The target was a bacterial DUF503 domain-containing protein, possibly a single domain of it.

Target sequence: MLVVAVARLAFSLTAVSLKDKRRVARALIDRTRRRFPVAVAEIEENDNHAALVLGCSVVSNDAQHAMSMLDHVVSFMENTYLAPMILREREILHFGPLADGFWDAEDPDPESWEEVAASCDPVSED

Starting minibinder sequence: SPSRRARLFRRLLRSGDARALSALALLYAVIATEARRIARRTGERLSTRDLFRLALIAYARGLNPRQAAEFARRVMERRRRRRRRRR

The predicted pose of the binder on its target:
Amino acid sequence: MLVVAVARLAFSLTAVSLKDKRRVARALIDRTRRRFPVAVAEIEENDNHAALVLGCSVVSNDAQHAMSMLDHVVSFMENTYLAPMILREREILHFGPLADGFWDAEDPDPESWEEVAASCDPVSED
Amino acid sequence: SPSRRARLFRRLLRSGDARALSALALLYAVIATEARRIARRTGERLSTRDLFRLALIAYARGLNPRQAAEFARRVMERRRRRRRRRR
Repeated sequence: MLVVAVARLAFSLTAVSLKDKRRVARALIDRTRRRFPVAVAEIEENDNHAALVLGCSVVSNDAQHAMSMLDHVVSFMENTYLAPMILREREILHFGPLADGFWDAEDPDPESWEEVAASCDPVSED
Repeated sequence: SPSRRARLFRRLLRSGDARALSALALLYAVIATEARRIARRTGERLSTRDLFRLALIAYARGLNPRQAAEFARRVMERRRRRRRRRR
């Protein structure tokens, strides 16, 4: 069964500007991506220079392995000493149950979702 | 179409592409977070199934996390407008 471990990680910053915050965020994100096969991005508090909230996800066929990998990612981020981590929240997603719901081909998307997505797409900005 | 997205998802599972599945899961987390924030104000929530459908659409279009959050906001706003007109 395919699982994904997802984490929301909050850091308290002493940054005095968004530029300073982005330097810390880039360092954490880039170092993590280089070390682990995970997706990492800023997901909340984007306009707040005093807080950094990162989302991180790890895929596995074993929940314990996924959580262990995520624990290693968290430990790695803490050991950078770029900013103190003040919150961590974790969730496991079981893609098997989600996939089971998709073979109901009789359940169409609301008519506007593809149009809305196109309005957010960089290509549509051309 | 729903069947095209189901085939995309099954292909990702079969391939075992950990980075692609992690990217999809991150888009899901972002979309669900934004939709929850809006639902607190409006009282109307999307199901987990619908949130995942949005994530698949965002993934297929190559939206980044910021764009996925905007996508969720626009979906919730358009849904609210349609309900008002059906009154």

All structures and mutational effects described here came from computation, and none was measured experimentally.

The first mutant combined p.Leu26Ala and p.Phe71Trp. Leu26, in the binder's second helix, had rested on target Ala39, Val40 and Gly55, and Phe71, in its fourth, on target Val116 and Ala117. Predicted affinity decreased, and the starting design remained the parent sequence. The complex could not be modelled reliably, so lost packing at position 26 could not be distinguished from crowding at 71.

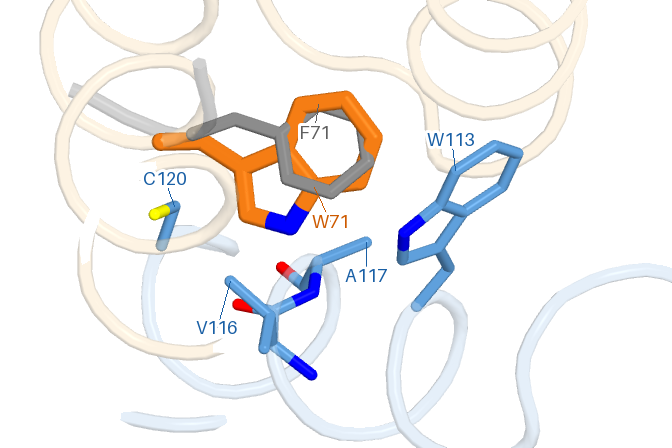
The p.Phe71Trp mutation, overlaid on the earlier pose, near target Trp113, Val116, Ala117 and Cys120, with the old side chain gray, the new one orange and target residues blue. Throughout, dashed lines are the polar contacts of just the one model drawn; a bond that most other predictions lack is treated as absent in the text.

The mutations p.Ser22Ala, p.Tyr28Trp and p.Arg74Lys were introduced together. In the second helix, Ser22 had formed a backbone hydrogen bond with target Ser57, and Tyr28 had touched target Leu93; in the fourth, Arg74 had contacted target Val116, Ser119 and Cys120. This mutant was predicted to bind much more tightly and became the parent sequence. Ala22 kept the hydrogen bond and added packing against target Val38 and Ala39, Trp28 reached target Phe95 and Leu98 as well as Leu93, and Lys74 preserved the arginine's contacts. Binder Arg19 also gained hydrogen bonds to the target backbone. Broader hydrophobic contact was a plausible explanation, although no mutation could be credited individually.

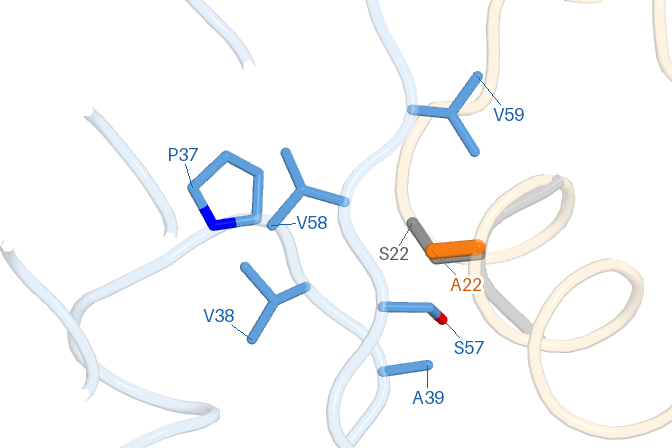
The p.Ser22Ala mutation beside target Pro37, Val38, Ala39 and Ser57.

In the binder's third helix, p.Arg61Ala truncated a side chain that lay across target Ala117 and Ala118. The predicted effect was negative, and arginine was retained. Alanine only grazed target Ala117, suggesting that a larger side chain was needed to cover this part of the target helix.

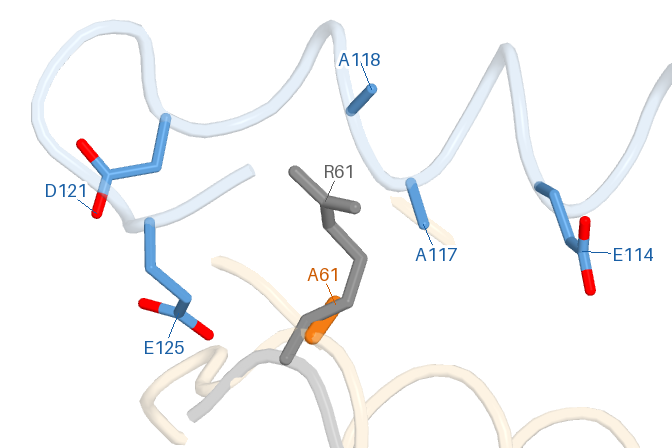
The p.Arg61Ala mutation near target Ala117, Ala118 and Asp121.

The mutation p.Arg5Tyr replaced a first-helix residue that formed a salt bridge with target Glu114. Predicted affinity was essentially unchanged, as was the parent sequence. Tyrosine packed against the same glutamate and hydrogen-bonded to it, perhaps compensating for the lost charge pair.

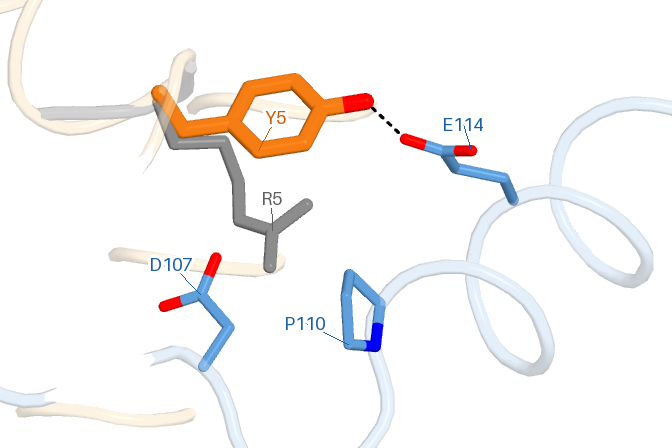
The p.Arg5Tyr mutation with target Asp107, Pro110 and Glu114.

Binder Phe71, which by then contacted target Trp113, Val116 and Ala117, was altered by p.Phe71Val. The mutant was superior by the score and was carried forward. Valine sat against target Ala117 and Cys120, while a few contacts elsewhere disappeared. A compact hydrophobic group may have fitted the target helix more comfortably than an aromatic ring.

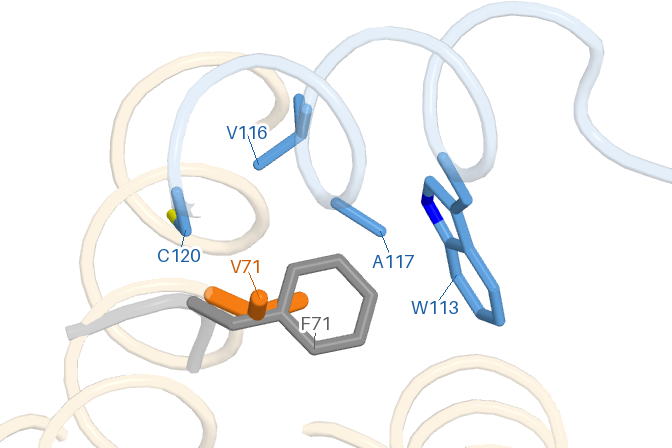
The p.Phe71Val mutation among target Trp113, Val116, Ala117 and Cys120.

Another mutant paired p.Ala23Gly with p.Lys74Trp. Ala23, in the second helix, had only brushed target Ala39 and Ser57, whereas Lys74 had packed against target Val116 and Cys120 and hydrogen-bonded to Ser119. Predicted affinity fell sharply, and both mutations were discarded. Gly23 made the same marginal contacts, but the binder shifted on the target, placing Trp74 against target Trp113 and Glu114. The bulky indole may have been unable to take the place of a slender lysine, though glycine could also have destabilized its helix.

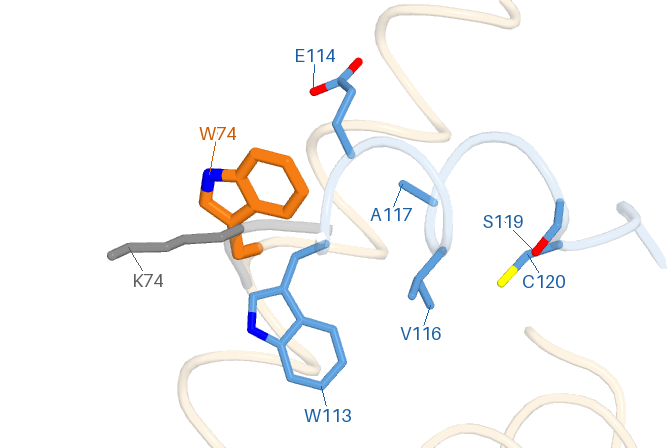
The p.Lys74Trp mutation with target Trp113, Glu114, Val116, Ser119 and Cys120.

Two third-helix residues were exchanged in p.Leu54Tyr and p.Ile57Tyr. Both had packed against target Trp113, and Ile57 also against Glu114. The pair was expected to reduce affinity greatly and was not kept. No dependable binding arrangement emerged; possibly the space around the target tryptophan accommodated aliphatic side chains but not two larger phenolic rings.

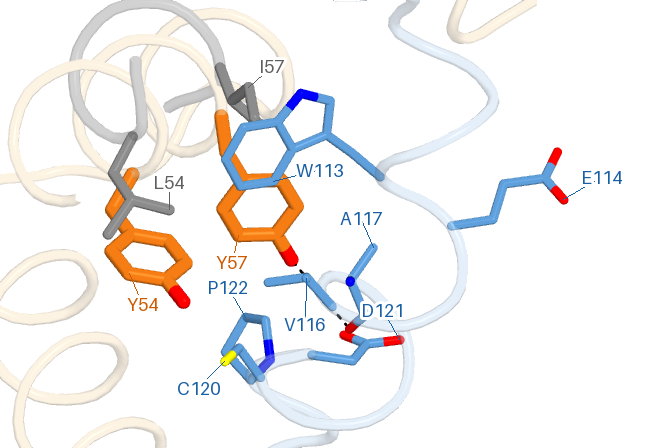
The p.Leu54Tyr and p.Ile57Tyr mutations near target Trp113, Glu114 and Ala117.

The mutations p.Ala6Phe, p.Phe9Ile and p.Leu21His altered three nonpolar contacts. In the first helix, Ala6 had touched target Trp103, and Phe9 both Ala99 and Trp103; in the second, Leu21 had met target Val59. The mutant was predicted to bind far more weakly, leaving the parent sequence in place. Its position on the target was too uncertain to interpret. Crowding at 6, loss of the ring at 9 and polarity at 21 were all possible causes.

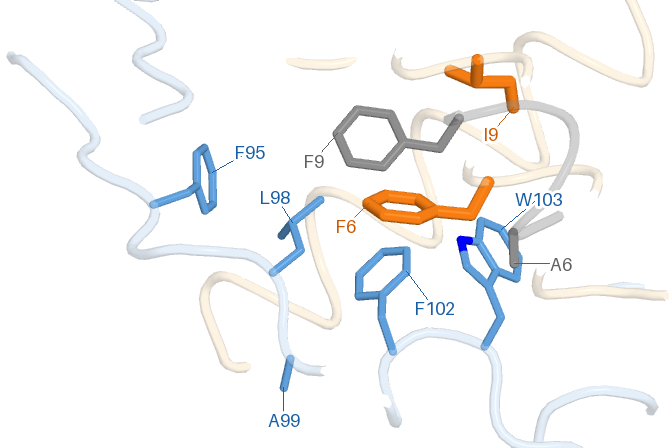
The p.Ala6Phe and p.Phe9Ile mutations near target Phe95, Ala99, Phe102 and Trp103.

Next, p.Arg5Tyr was combined with p.Arg61His. Arg5 had paired with target Glu114, while Arg61 had covered target Ala117 and Ala118 and formed a salt bridge with Asp121. The predicted effect was neutral, and neither mutation was adopted. Tyr5 again hydrogen-bonded to the glutamate, and His61 lost the salt bridge but still covered both alanines. Together with the alanine mutant, this suggested that packing mattered more than charge at position 61.

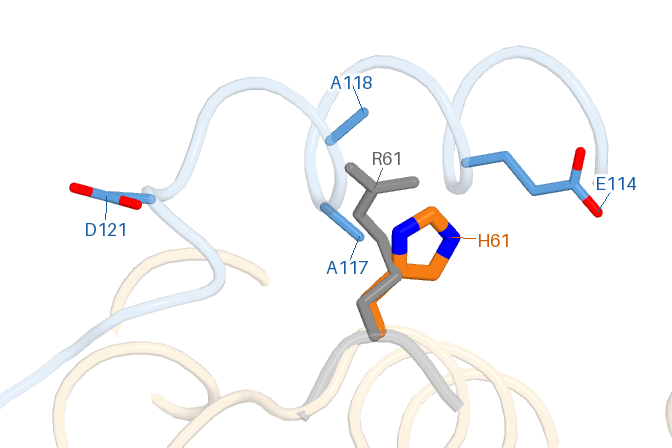
The p.Arg61His mutation with target Glu114, Ala117, Ala118 and Asp121.

The p.Arg5Tyr mutation, again replacing the salt bridge to target Glu114, was also paired with p.Thr33Arg, at a second-helix position lacking any stable target contact. Predicted affinity increased, and both mutations entered the parent sequence. Tyr5 behaved as before, while Arg33 formed a salt bridge with target Glu44 and packed against target Arg8 despite their like charges. Since Tyr5 had previously made little difference, the new salt bridge was the likelier source of the gain, although p.Thr33Arg was not examined alone.

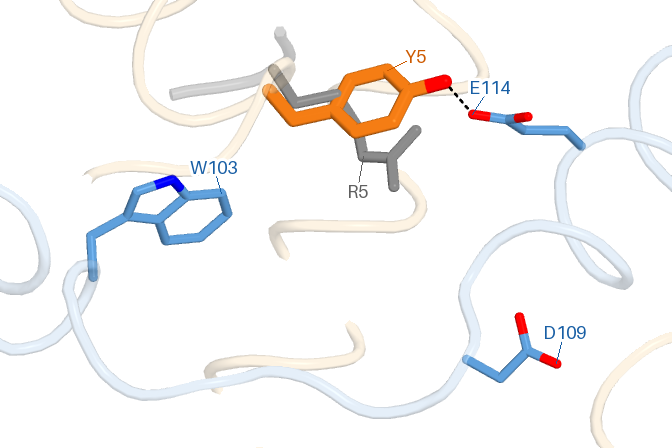
The p.Arg5Tyr mutation with target Trp103, Asp109 and Glu114.

A further mutant carried p.Arg10Lys and p.Arg78Gln. Arg10, in the first helix, had no persistent target contact, and Arg78, in the fourth, leaned on target Val116. The mutant was comparable by the score and was set aside. Lys10 likewise found no lasting partner, while Gln78 hydrogen-bonded to target Ser112, apparently an even trade for the packing.

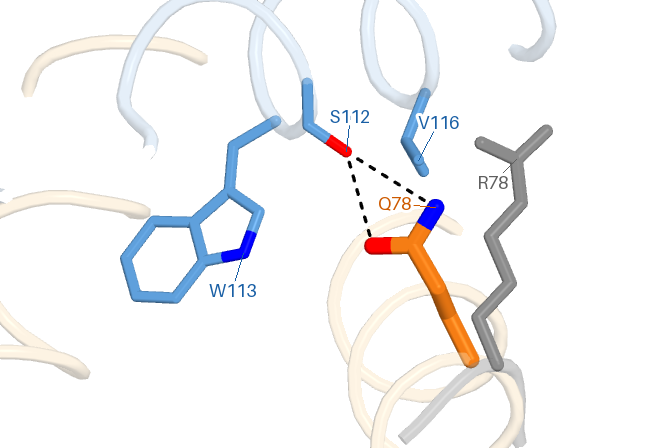
The p.Arg78Gln mutation near target Ser112, Trp113 and Val116.

In the third helix, p.Asp50Ser and p.Leu56Val shortened residues that touched target Trp113 and Trp103, respectively. Predicted affinity scarcely moved, and the parent sequence stood. Ser50 maintained its contact, whereas Val56 hardly reached its tryptophan. That contact may have contributed little, or been offset by new packing between binder Phe9 and target Ala99.

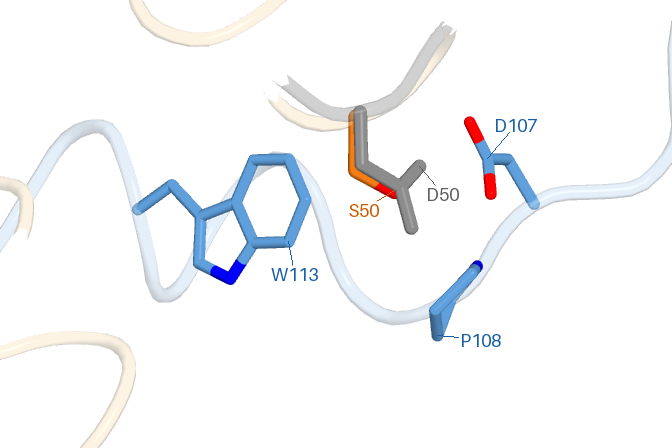
The p.Asp50Ser mutation with target Asp107, Pro108 and Trp113.

On its own, p.Asp50Ser changed only the aspartate lying against target Trp113. This mutant was predicted to bind about as tightly as the parent sequence and did not replace it. Serine touched the same ring, implying that the negative charge was dispensable.

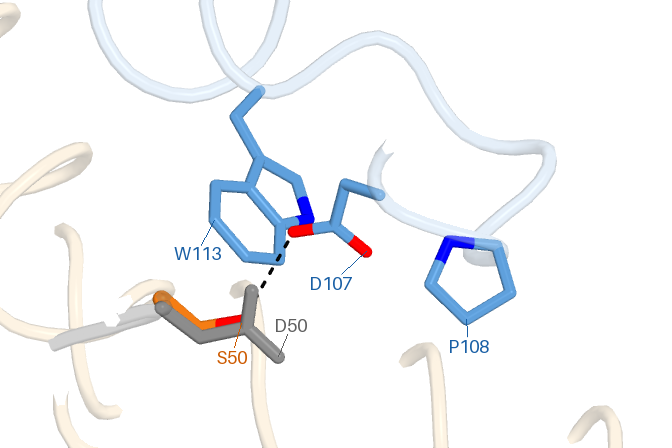
The single p.Asp50Ser mutation beside target Trp113, with Asp107 and Pro108 also shown.

In the fourth helix, p.Arg66Tyr replaced an arginine that packed against target Asn46 and formed a salt bridge with Asp47. No appreciable effect on affinity was predicted, and arginine stayed. Tyrosine kept only the contact with Asn46, so the salt bridge to this target loop probably added little.

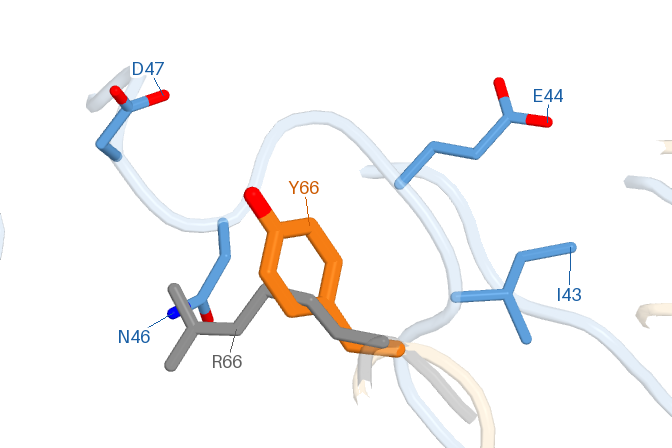
The p.Arg66Tyr mutation near target Ile43, Glu44, Asn46 and Asp47.

Two second-helix alanines were changed by p.Ala18Val and p.Ala25Gly. Ala18 had made no consistent target contact, while Ala25 had rested on target Val4. The combination was expected to enhance affinity and became the parent sequence. Val18 lightly touched target Pro37 and Val59, and Gly25 lay just within reach of target Val4, Val6, Leu93 and Phe95. Removing a methyl group might have let the helix settle against the target's strands, but these faint contacts did not clearly explain the gain.

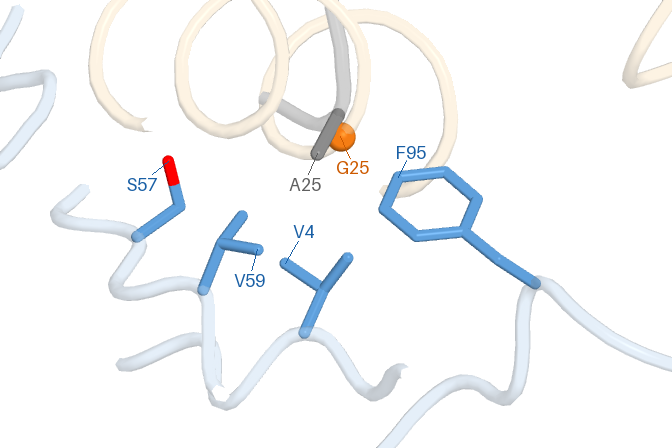
The p.Ala25Gly mutation with target Val4, Ser57, Val59 and Phe95.

The mutation p.Ala6Glu was then joined to p.Asp50Ser. Ala6 had packed against target Phe102 and Trp103, and Asp50 against target Trp113. Predicted affinity remained similar, so neither was retained. Glu6 kept only the Trp103 contact, while Ser50 stayed against Trp113 and added a hydrogen bond to target Asp107. Both positions appeared to tolerate some variation in charge.

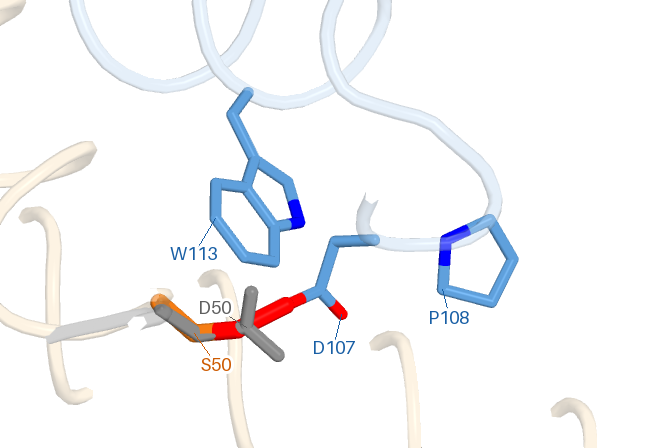
The p.Asp50Ser mutation in the double mutant, with target Asp107, Pro108 and Trp113.

The best design overall carried p.Arg5Tyr, p.Ala18Val, p.Ser22Ala, p.Ala25Gly, p.Tyr28Trp, p.Thr33Arg, p.Phe71Val and p.Arg74Lys. It was predicted to bind much more tightly than the starting design, through a confidently modelled interface.

Final minibinder sequence: SPSRYARLFRRLLRSGDVRALAALGLLWAVIAREARRIARRTGERLSTRDLFRLALIAYARGLNPRQAAEVARKVMERRRRRRRRRR

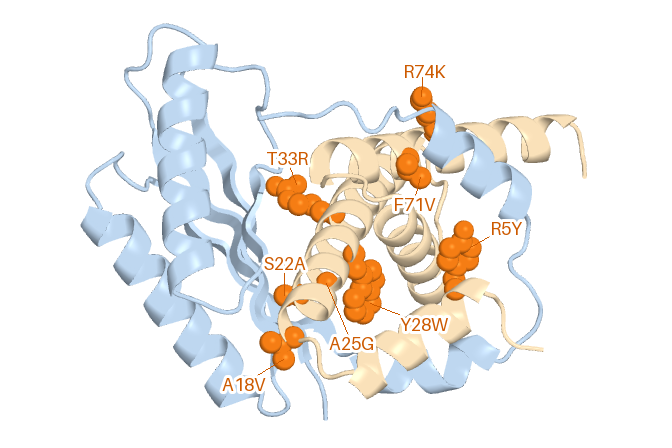
The whole final complex, with the target pale blue, the binder pale orange and side chains differing from the start shown as orange spheres.

The predictions favored a binder that covered the target's strands and two helical patches with well-fitted nonpolar side chains. Along the strands, the preferred design had small residues at binder positions 22 and 25 and leucines at 21 and 26. Binder Trp28, Phe9 and Phe52 supplied aromatic packing around target Phe95. The target helix from Trp113 to Cys120 was met by aliphatic binder residues at 54, 57 and 75, a compact valine at 71, a slender lysine at 74, and arginine or histidine at 61. Arginine at binder position 33, facing target Glu44, appeared useful, whereas charge was dispensable at 5, 50 and 66.

The predictions disfavored alanine at binder position 61, as well as every mutant that placed a larger aromatic residue at 6, at 54 and 57, at 71 or at 74. Those enlargements all came in combinations, so individual responsibility remained uncertain. Added bulk accompanied a gain at position 28, where the larger ring found further hydrophobic target surface to cover.